Student: How can a nanobody grip a surface where greasy aromatic rings lie among charged side chains? Covering the rings keeps water off them, but burying a charge without a partner is costly. The target is a SnoaL-like domain-containing protein.

Target sequence: MDDRDEFLAWFGTTWQAAEAALHAGDAGPRLSTWSSIEPVTLFGAWFSASGVDDVREVFRKLGESFSDTATSTVELLAAEVSGDLAYTAHREITAAAVDGRPRSYVLRVTQVYRREEGTWKVVHRHGDEELSSTR

Starting nanobody: QVQLQESGGGLVQAGGSLRLSCAASGSNLLIYRMGWYRQAPGKQRELVAHSDELRITNYADSVKGRFTISRDNAKNTVYLQMNSLKPEDTAVYYCNAEGRRPMSPLEDYWGQGTQVTVSS

Structure prediction before any mutation:
């Protein structure tokens, strides 16, 4: 299997399922997609973290905040694989309950991945909230 | 609202060590730059150390190599390990949390302080 085809299959199945689980309040799958090998970094729209333990804490807090899954869609703009590294540039379009309140938002996301022991792991995520043109 | 409570101060002989703790409640620490400040009688409050949300640290020159700031975000606690203490380290030590969220008002929270006294 081509390396890019393998990555995209993993991203479209394992990672997408983990994203859906997070928005239903279960952060476990999403955290399992992160590398446990330092360094890892997160520049998130709401929280930032450097290091495995801090990333784990961020996703624990996020899982406590999400409930009542409504929709979660990924629009992939770019994906490239070079050896054991990959990146995606994508949009995450979410409608979910956050702290019990309905929220809809779009994040613009860059993620970097490393192949580790036959699977893909996130090592860096940068996301920000997409701004409205009317603002 | 973040509320901060310092502990671990006390009397110690010069050359000794103390570990200060700062427990936070009312919010998590994930978005705050955490800091320790100190104030001796008749003097201005001065920075001792910072640790931001990415664990980038900064220290006052007078404490570099002797003091270490650390944070445990899971326990909502910040620490100051103070080694090789000197009489001039005698002060009330304050914990600080400073929020830097874009598009939000600056948040700045302080504890009530804990006394550290270093005897000759």
């Amino acid at each position: 299997m081509d390396d890019r085809d393998e990555f995209l299959a993993w991203f479209g199945t394992t990672w997408q399922a983990a994203e859906a689980a997070l928005h239903a309040g279960d952060a476990g799958p999403r955290l399992s997609t992160w590398s446990s090998i330092e360094p890892v970094t997160l520049f998130g729209a709401w929280f930032s973290a450097s290091g495995v333990d801090d990333v784990r804490e961020v996703f624990r807090k996020l899982g406590e905040s999400f409930s009542d899954t409504a929709t979660s869609t990924v629009e992939l703009l770019a994906a490239e694989v070079s050896g054991d590294l990959a990146y995606t540039a994508h949009r995450e379009i979410t409608a979910a309950a956050v702290d019990g309140r309905p929220r809809s938002y779009v994040l613009r996301v860059t993620q970097v991945y490393r192949r580790e022991e036959g699977t893909w792991k996130v090592v860096h995520r940068h996301g920000d909230e997409e701004l409205s043109s009317t603002r | 609202q973040v509320q901060l409570q310092e502990s671990g101060g006390g009397l110690v002989q010069a050359g000794g060590s103390l570990r200060l703790s700062c427990a936070a409640s009312g919010s998590n620490l994930l978005i705050y730059r955490m800091g320790w400040y100190r104030q001796a009688p008749g003097k201005q409050r001065e920075l001792v150390a910072h640790s931001d949300e990415l664990r980038i640290t900064n220290y006052a020159d007078s404490v570099k190599g002797r003091f270490t700031i650390s944070r445990d975000n899971a326990k909502n606690t910040v620490y100051l390990q103070m080694n090789s203490l000197k009489p001039e380290d005698t002060a009330v030590y304050y914990c600080n949390a400073e929020g830097r969220r874009p598009m939000s008002p600056l948040e700045d929270y302080w504890g009530q302080g804990t006394q550290v006294t270093v005897s000759s």

Tutor: That balance depends on shape as well as chemistry. Every structure here, and every gain, loss or tie, is a computed estimate rather than a measurement. Residues are numbered sequentially along each chain, without an antibody numbering scheme. Each round is compared with the parent sequence, the best design up to that point.

Student: What does the replacement R55Q do in the binder's CDR2?

Tutor: It ranks lower, so Arg55 stays. Glutamine remains polar but gives up the positive charge. Neither this variant nor the starting design has a reliably predicted position on the target, so no contact explains the drop.

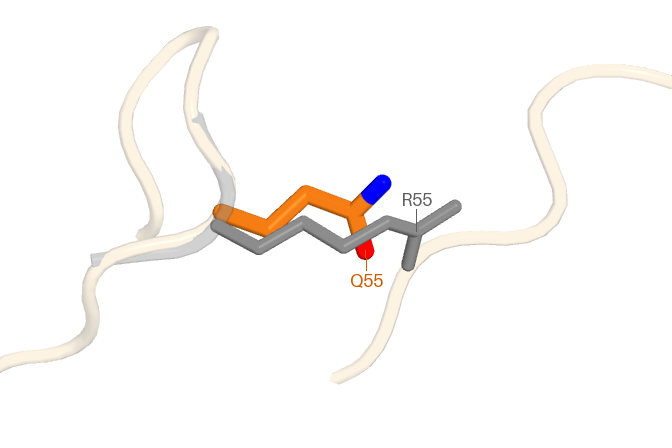
R55Q, with the old binder laid onto the new pose and no target residue near enough to draw; close-ups show old side chains gray, new ones orange and target residues blue. Only one of the repeated predictions is pictured each time, with dashes for its possible hydrogen bonds; a bond that most other predictions lack is treated as absent in the text.

Student: And L54N, next door?

Tutor: The predicted effect is negative, and Leu54 is kept. A hydrophobic side chain becomes a small amide, but the docking is uncertain both before and after, which leaves the cause open.

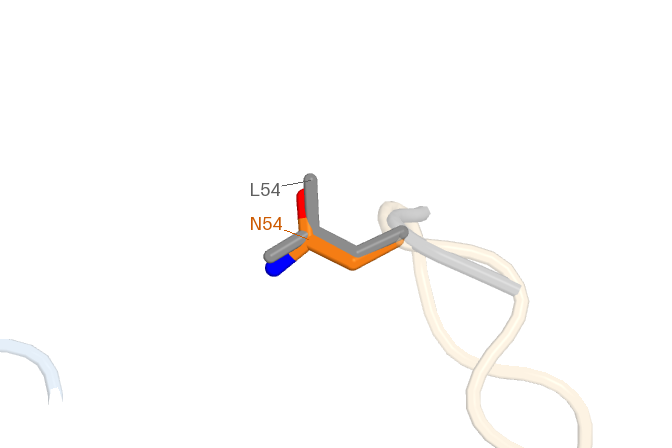
L54N, with the old binder laid onto the new pose and no target residue close enough to show.

Student: What about Y32P in CDR1?

Tutor: It scores far above the start and becomes the parent sequence. The binder now has a credible pose, with Pro32 resting against the target's Phe47. Proline restricts the backbone and offers a compact nonpolar ring that suits an aromatic face. Either property might help, as might simply removing the bulky tyrosine.

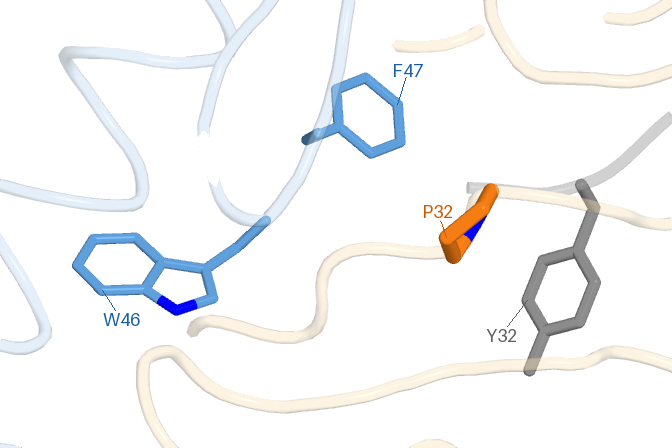
Y32P beside the target's Trp46 and Phe47.

Student: How do P102I and M103G fare together in CDR3?

Tutor: They rank about level with the parent sequence, which stands. The binder's Pro102 lies against the target's Trp46, Leu62 and Ser65; isoleucine keeps the first two and trades Ser65 for Val98. The binder's Met103 covers the target's Trp46, Arg103 and Tyr105, whereas glycine only grazes Trp46 and Arg103. Isoleucine may offset the lost methionine, or neither change may matter much.

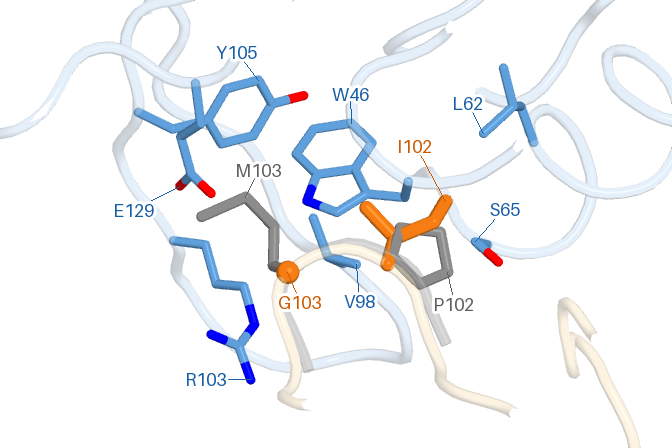
P102I and M103G among target residues including Trp46, Leu62, Val98, Arg103 and Tyr105.

Student: Suppose the binder takes P32V with R55N.

Tutor: The predicted effect is neutral, and neither is adopted. Val32 only brushes the target's Phe47. The binder's Arg55 forms a salt bridge with the target's Asp54, which the shorter, uncharged asparagine hardly reaches. A hydrogen bond from framework Asn76 to the target's Lys61 also goes. Evidently neither the proline nor that salt bridge is indispensable.

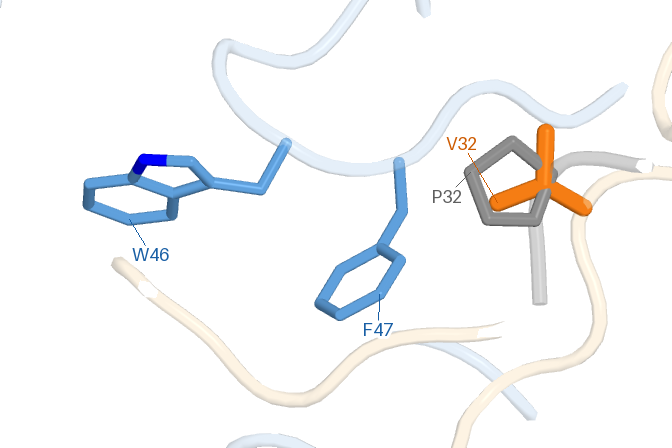
P32V, shown with the target's Trp46 and Phe47.

Student: What happens with L54Q and P102V?

Tutor: The pair ranks far worse and is dropped. In the parent sequence, Leu54 sits against the target's Ser48 and Ala49, while Pro102 meets its Trp46, Leu62 and Ser65. The variant has no dependable pose. Losing nonpolar cover at position 54 is a plausible cause, since asparagine there also fares poorly, but valine could share the blame.

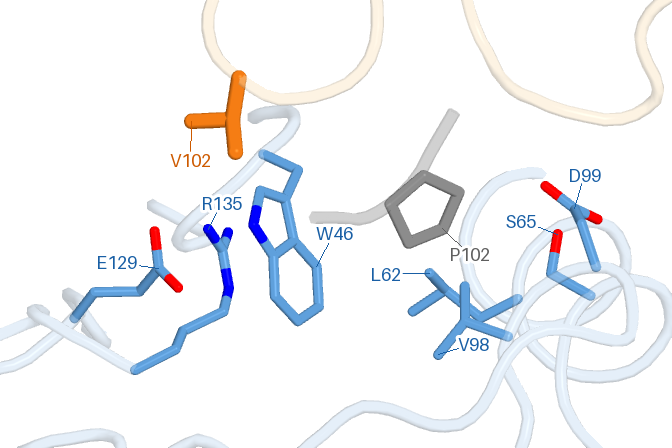
P102V, with the variant laid onto the earlier design's pose, near target residues including Trp46, Leu62, Ser65 and Val98.

Student: And L29I in CDR1?

Tutor: It scores about the same, so Leu29 remains. Either residue hydrogen-bonds to the target's Lys61 through its own backbone, which probably explains the tolerance. The binder's Asn28 loses contact with the target's Glu64, and its Pro102 with Ser65, at no clear cost.

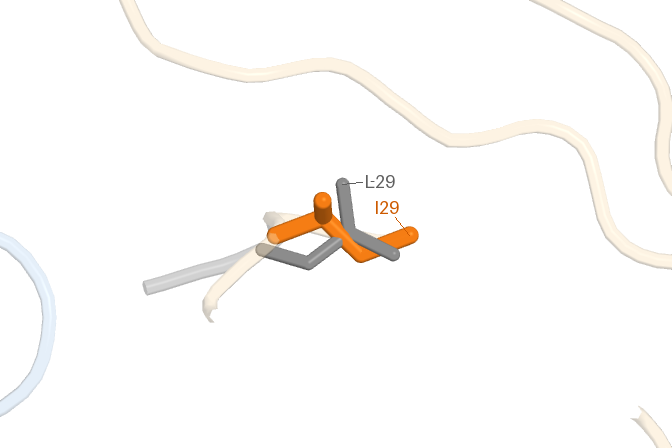
L29I, with no target residue near enough to draw.

Student: How about its neighbour, L30V?

Tutor: That replacement is predicted to diminish binding, and Leu30 stays. Valine keeps leucine's contacts with the target's Phe47 and Lys61 and adds Val58, while the binder's Pro102 gains Phe47. However, the binder's Asn28, Pro32 and Arg100 come away from the target's Glu64, Phe47 and Trp46, respectively. The shorter side chain may shift how the surrounding loops sit.

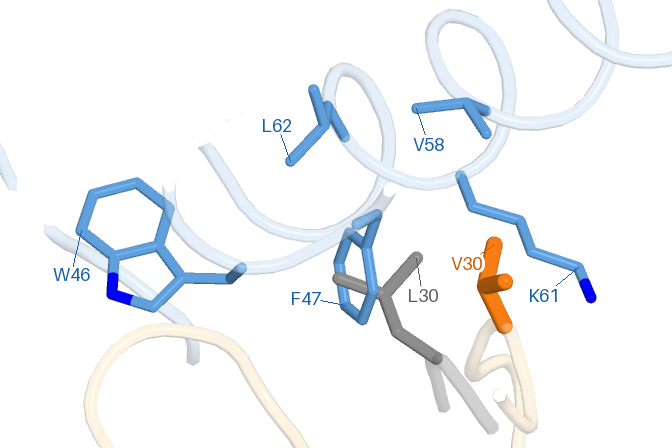
L30V amid the target's Trp46, Phe47, Val58, Lys61 and Leu62.

Student: What comes of N28R with M103P?

Tutor: This variant scores far below the parent sequence and is set aside. The binder's Asn28 touches the target's Glu64 and hydrogen-bonds to its Asp99; arginine instead bonds to the Glu64 backbone. Pro103 keeps contact with the target's Arg103 but not Trp46 or Tyr105. Binder hydrogen bonds from Leu29 to Lys61 and from Asn73 to Asp54 vanish, as does Pro102's contact with Ser65. Since glycine at 103 is tolerated in another pairing, I suspect arginine's bulk or proline's rigidity more than the missing methionine.

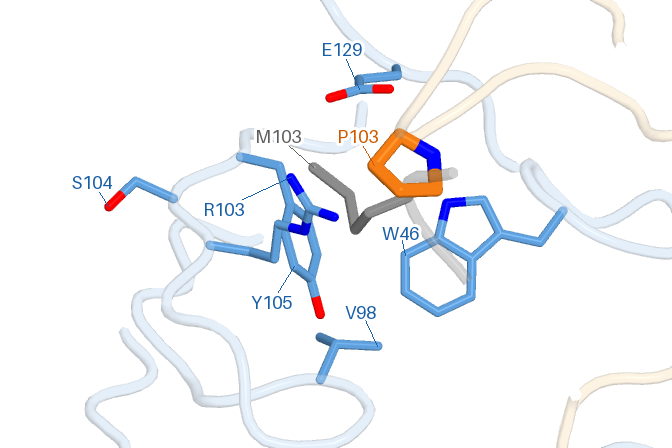
M103P near target residues including Trp46, Val98, Arg103 and Tyr105.

Student: And G99A with S104G, both in CDR3?

Tutor: Together they are predicted to boost binding, and they join Pro32 in the new parent sequence. Neither position touches the target steadily, before or after. Elsewhere, the binder's Asn28 swaps its contact with the target's Glu64 for a hydrogen bond to Ser65, Leu30 reaches the target's Val58, and Arg100 bonds to the backbone of the target's Trp46. Alanine limits backbone freedom and glycine widens it, so the loop may settle differently, though neither can be credited alone.

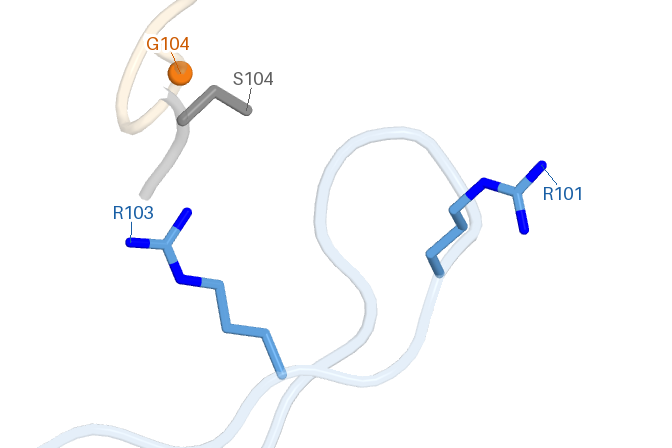
S104G beside the target's Arg101 and Arg103.

Student: What does I56T do in CDR2?

Tutor: Its rank is essentially unchanged, and Ile56 is retained. Neither side chain has a lasting target contact, so added polarity probably matters little here. The binder's Leu54 picks up the target's Ser50, while its Arg101 no longer lies closely against the target's Asp99.

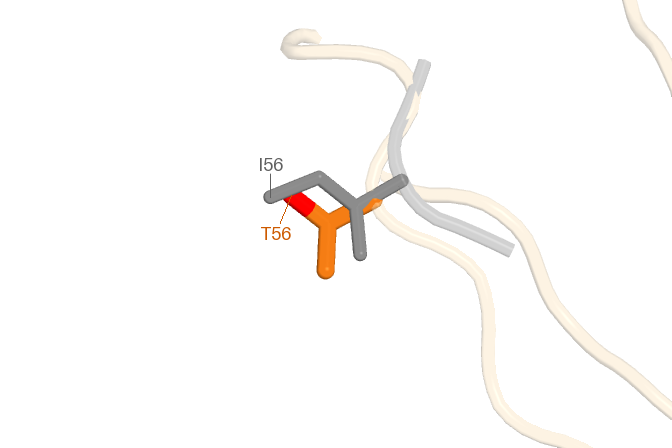
I56T, with no target residue close enough to show.

Student: What if the binder gets R101L?

Tutor: It ranks worse, so the arginine stays. The binder's Arg101 lies along the target's Asp99 and forms a salt bridge with it. Leucine scarcely meets that residue and offers nothing to its negative charge, a likely reason for the decline. The binder's Pro102 also loses contact with the target's Lys61.

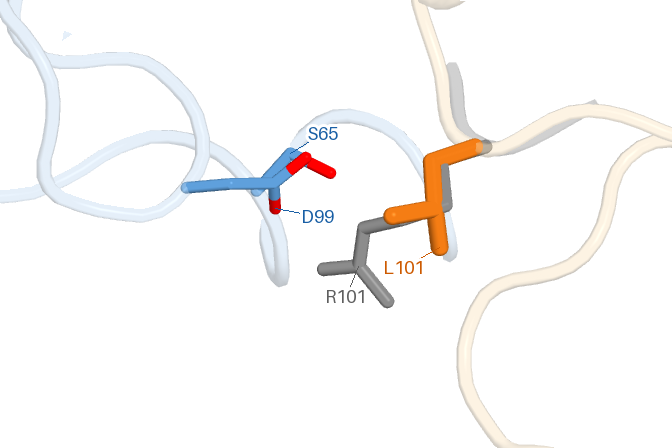
R101L near the target's Ser65 and Asp99.

Student: How do P32Y and R55G turn out?

Tutor: The predicted effect is strongly negative, and both are discarded. The binder can no longer be placed with confidence, whereas the parent sequence has Pro32 on the target's Phe47 and Arg55 paired with its Asp54. Tyrosine is the likelier culprit, because this reverses the large gain from Y32P, and the salt bridge is dispensable in the variant with Val32 and Asn55. Glycine might still contribute by loosening CDR2.

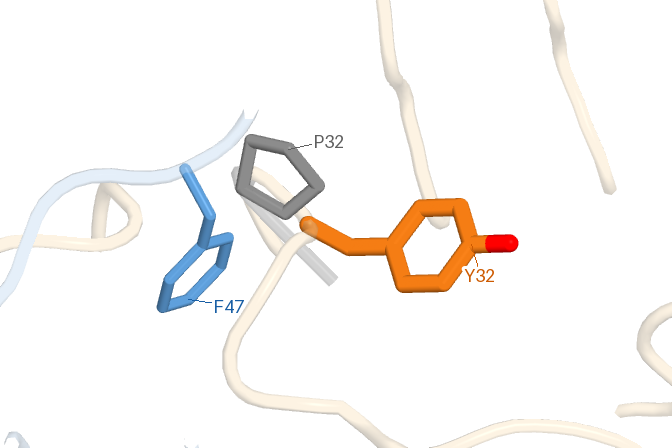
P32Y by the target's Phe47, with the variant laid onto the earlier design's pose.

Student: What about L30Y with E53Y?

Tutor: They rank far lower, leaving the parent sequence as it is. There, the binder's Leu30 nestles among the target's Phe47, Val58 and Lys61. Its Glu53, in CDR2, leans on the target's Phe47 and Ser48 and hydrogen-bonds to both the backbone and side chain of that serine. With the tyrosines, no trustworthy pose emerges. Large rings may crowd the area around Phe47, but their effects cannot be separated.

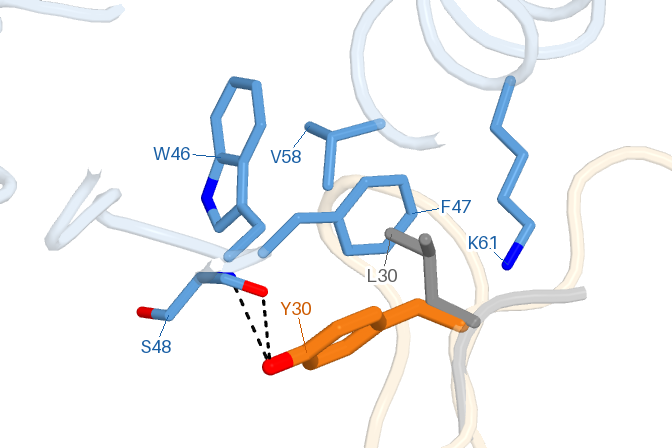
L30Y with the target's Trp46, Phe47, Ser48, Val58 and Lys61.

Student: And I31L in CDR1?

Tutor: The predicted effect is negligible, so Ile31 stays. Both isomers only skim the target's Phe47, which suggests that branching matters little here. The variant tolerates losing Asn28's hydrogen bond to the target's Lys61 backbone, Leu30's contact with its Val58, and Pro102's contact with its Lys61.

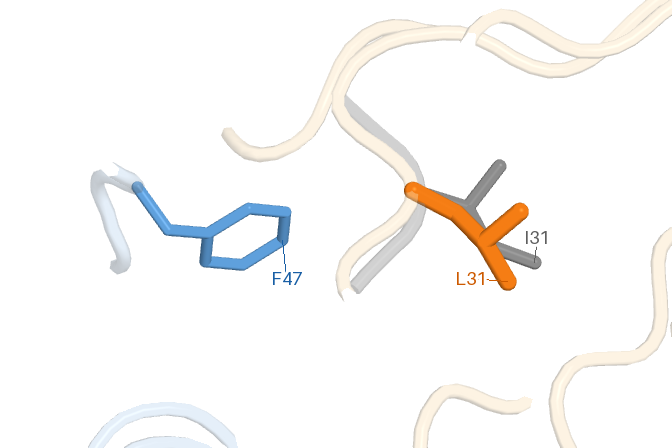
I31L next to the target's Phe47.

Student: Where does L54S with P102I land?

Tutor: It scores far below the parent sequence and is not kept. Serine makes only glancing contact with the target's Ala49 and Ser50, where leucine covers Ser48 and Ala49. Ile102 keeps the target's Leu62 and Ser65, trading Lys61 for Trp46 and Val98. The binder's Asn28 loses its hold on the target's Lys61 and Ser65. Serine looks more suspect, as Ile102 is tolerated alongside Gly103 and every polar replacement tried at 54 accompanies a decline.

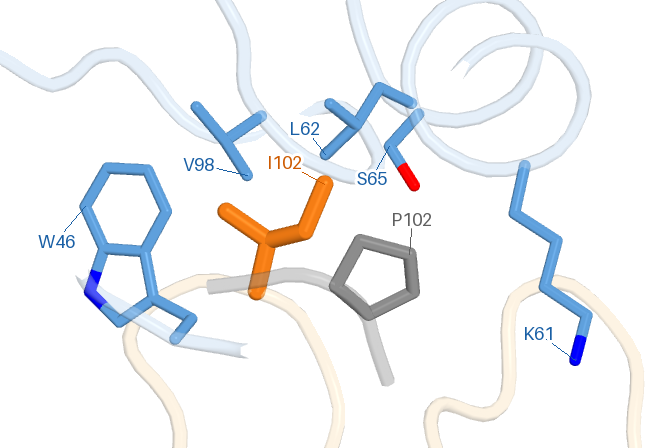
P102I among the target's Trp46, Lys61, Leu62, Ser65 and Val98.

Student: What is the effect of L29M with E53Q?

Tutor: They are predicted to diminish binding, and neither is carried forward. Met29 lacks the backbone hydrogen bond to the target's Lys61. Gln53 still meets the target's Phe47 and Ser48 and bonds to the serine's backbone, but loses the other bond to Ser48, perhaps because an amide is a weaker acceptor than a carboxylate. The binder's Asn28 shifts from the target's Lys61 toward Glu64, Asn76 releases Lys61, and Arg100 and Pro102 meet Phe47 in place of Pro32. Either replacement could be responsible.

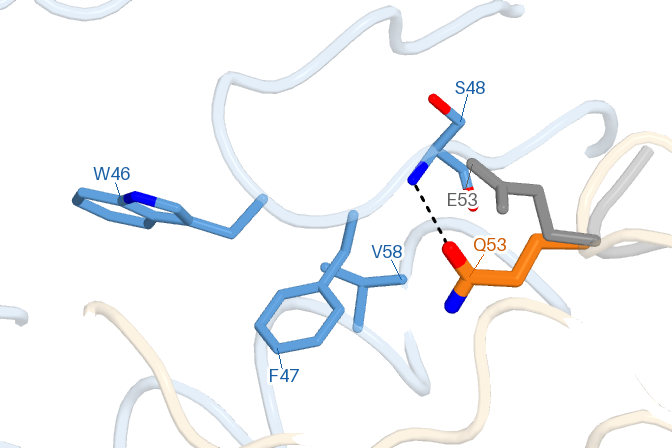
E53Q near the target's Trp46, Phe47, Ser48 and Val58.

Student: Which design is best overall?

Tutor: The one carrying Y32P, G99A and S104G. It ranks far higher than the start, although its predicted interface is only moderately certain.

Final sequence: QVQLQESGGGLVQAGGSLRLSCAASGSNLLIPRMGWYRQAPGKQRELVAHSDELRITNYADSVKGRFTISRDNAKNTVYLQMNSLKPEDTAVYYCNAEARRPMGPLEDYWGQGTQVTVSS

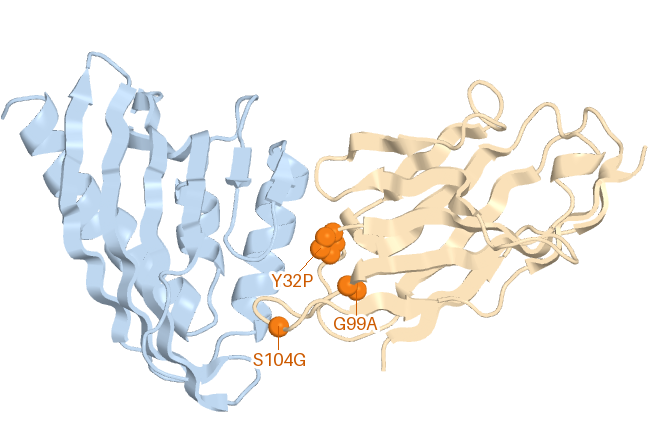
The whole final complex, with the target pale blue, the binder pale orange and side chains that differ from the start as orange spheres.

Student: So what does this target want from a binder?

Tutor: The predictions favor compact nonpolar side chains around the target's Phe47: proline at binder position 32, with valine tolerated in one pairing, and leucine at 30. They favor Leu54 over the target's Ser48 and Ala49. In CDR3, Pro102 covers the target's helix at Leu62 and Ser65, and Met103 reaches its Trp46, Phe66, Val98, Arg103 and Tyr105, though these two positions allow some change. Ala99 with Gly104 seems to support that loop indirectly.

Among polar partners, the predictions favor the binder's Arg101 opposite the target's Asp99 and, less certainly, Glu53 at its Ser48 and Asn28 at its Lys61 and Ser65. Backbone hydrogen bonds join binder positions 29, 100 and 103 to the target's Lys61, Trp46 and Arg103, while the salt bridge from Arg55 to the target's Asp54 looks less essential.

On the binder, the predictions argue against tyrosine at 32, valine at 30, polar residues at 54 and leucine at 101. They also disfavor Tyr30 with Tyr53, Arg28 with Pro103, and Met29 with Gln53, though only as pairs.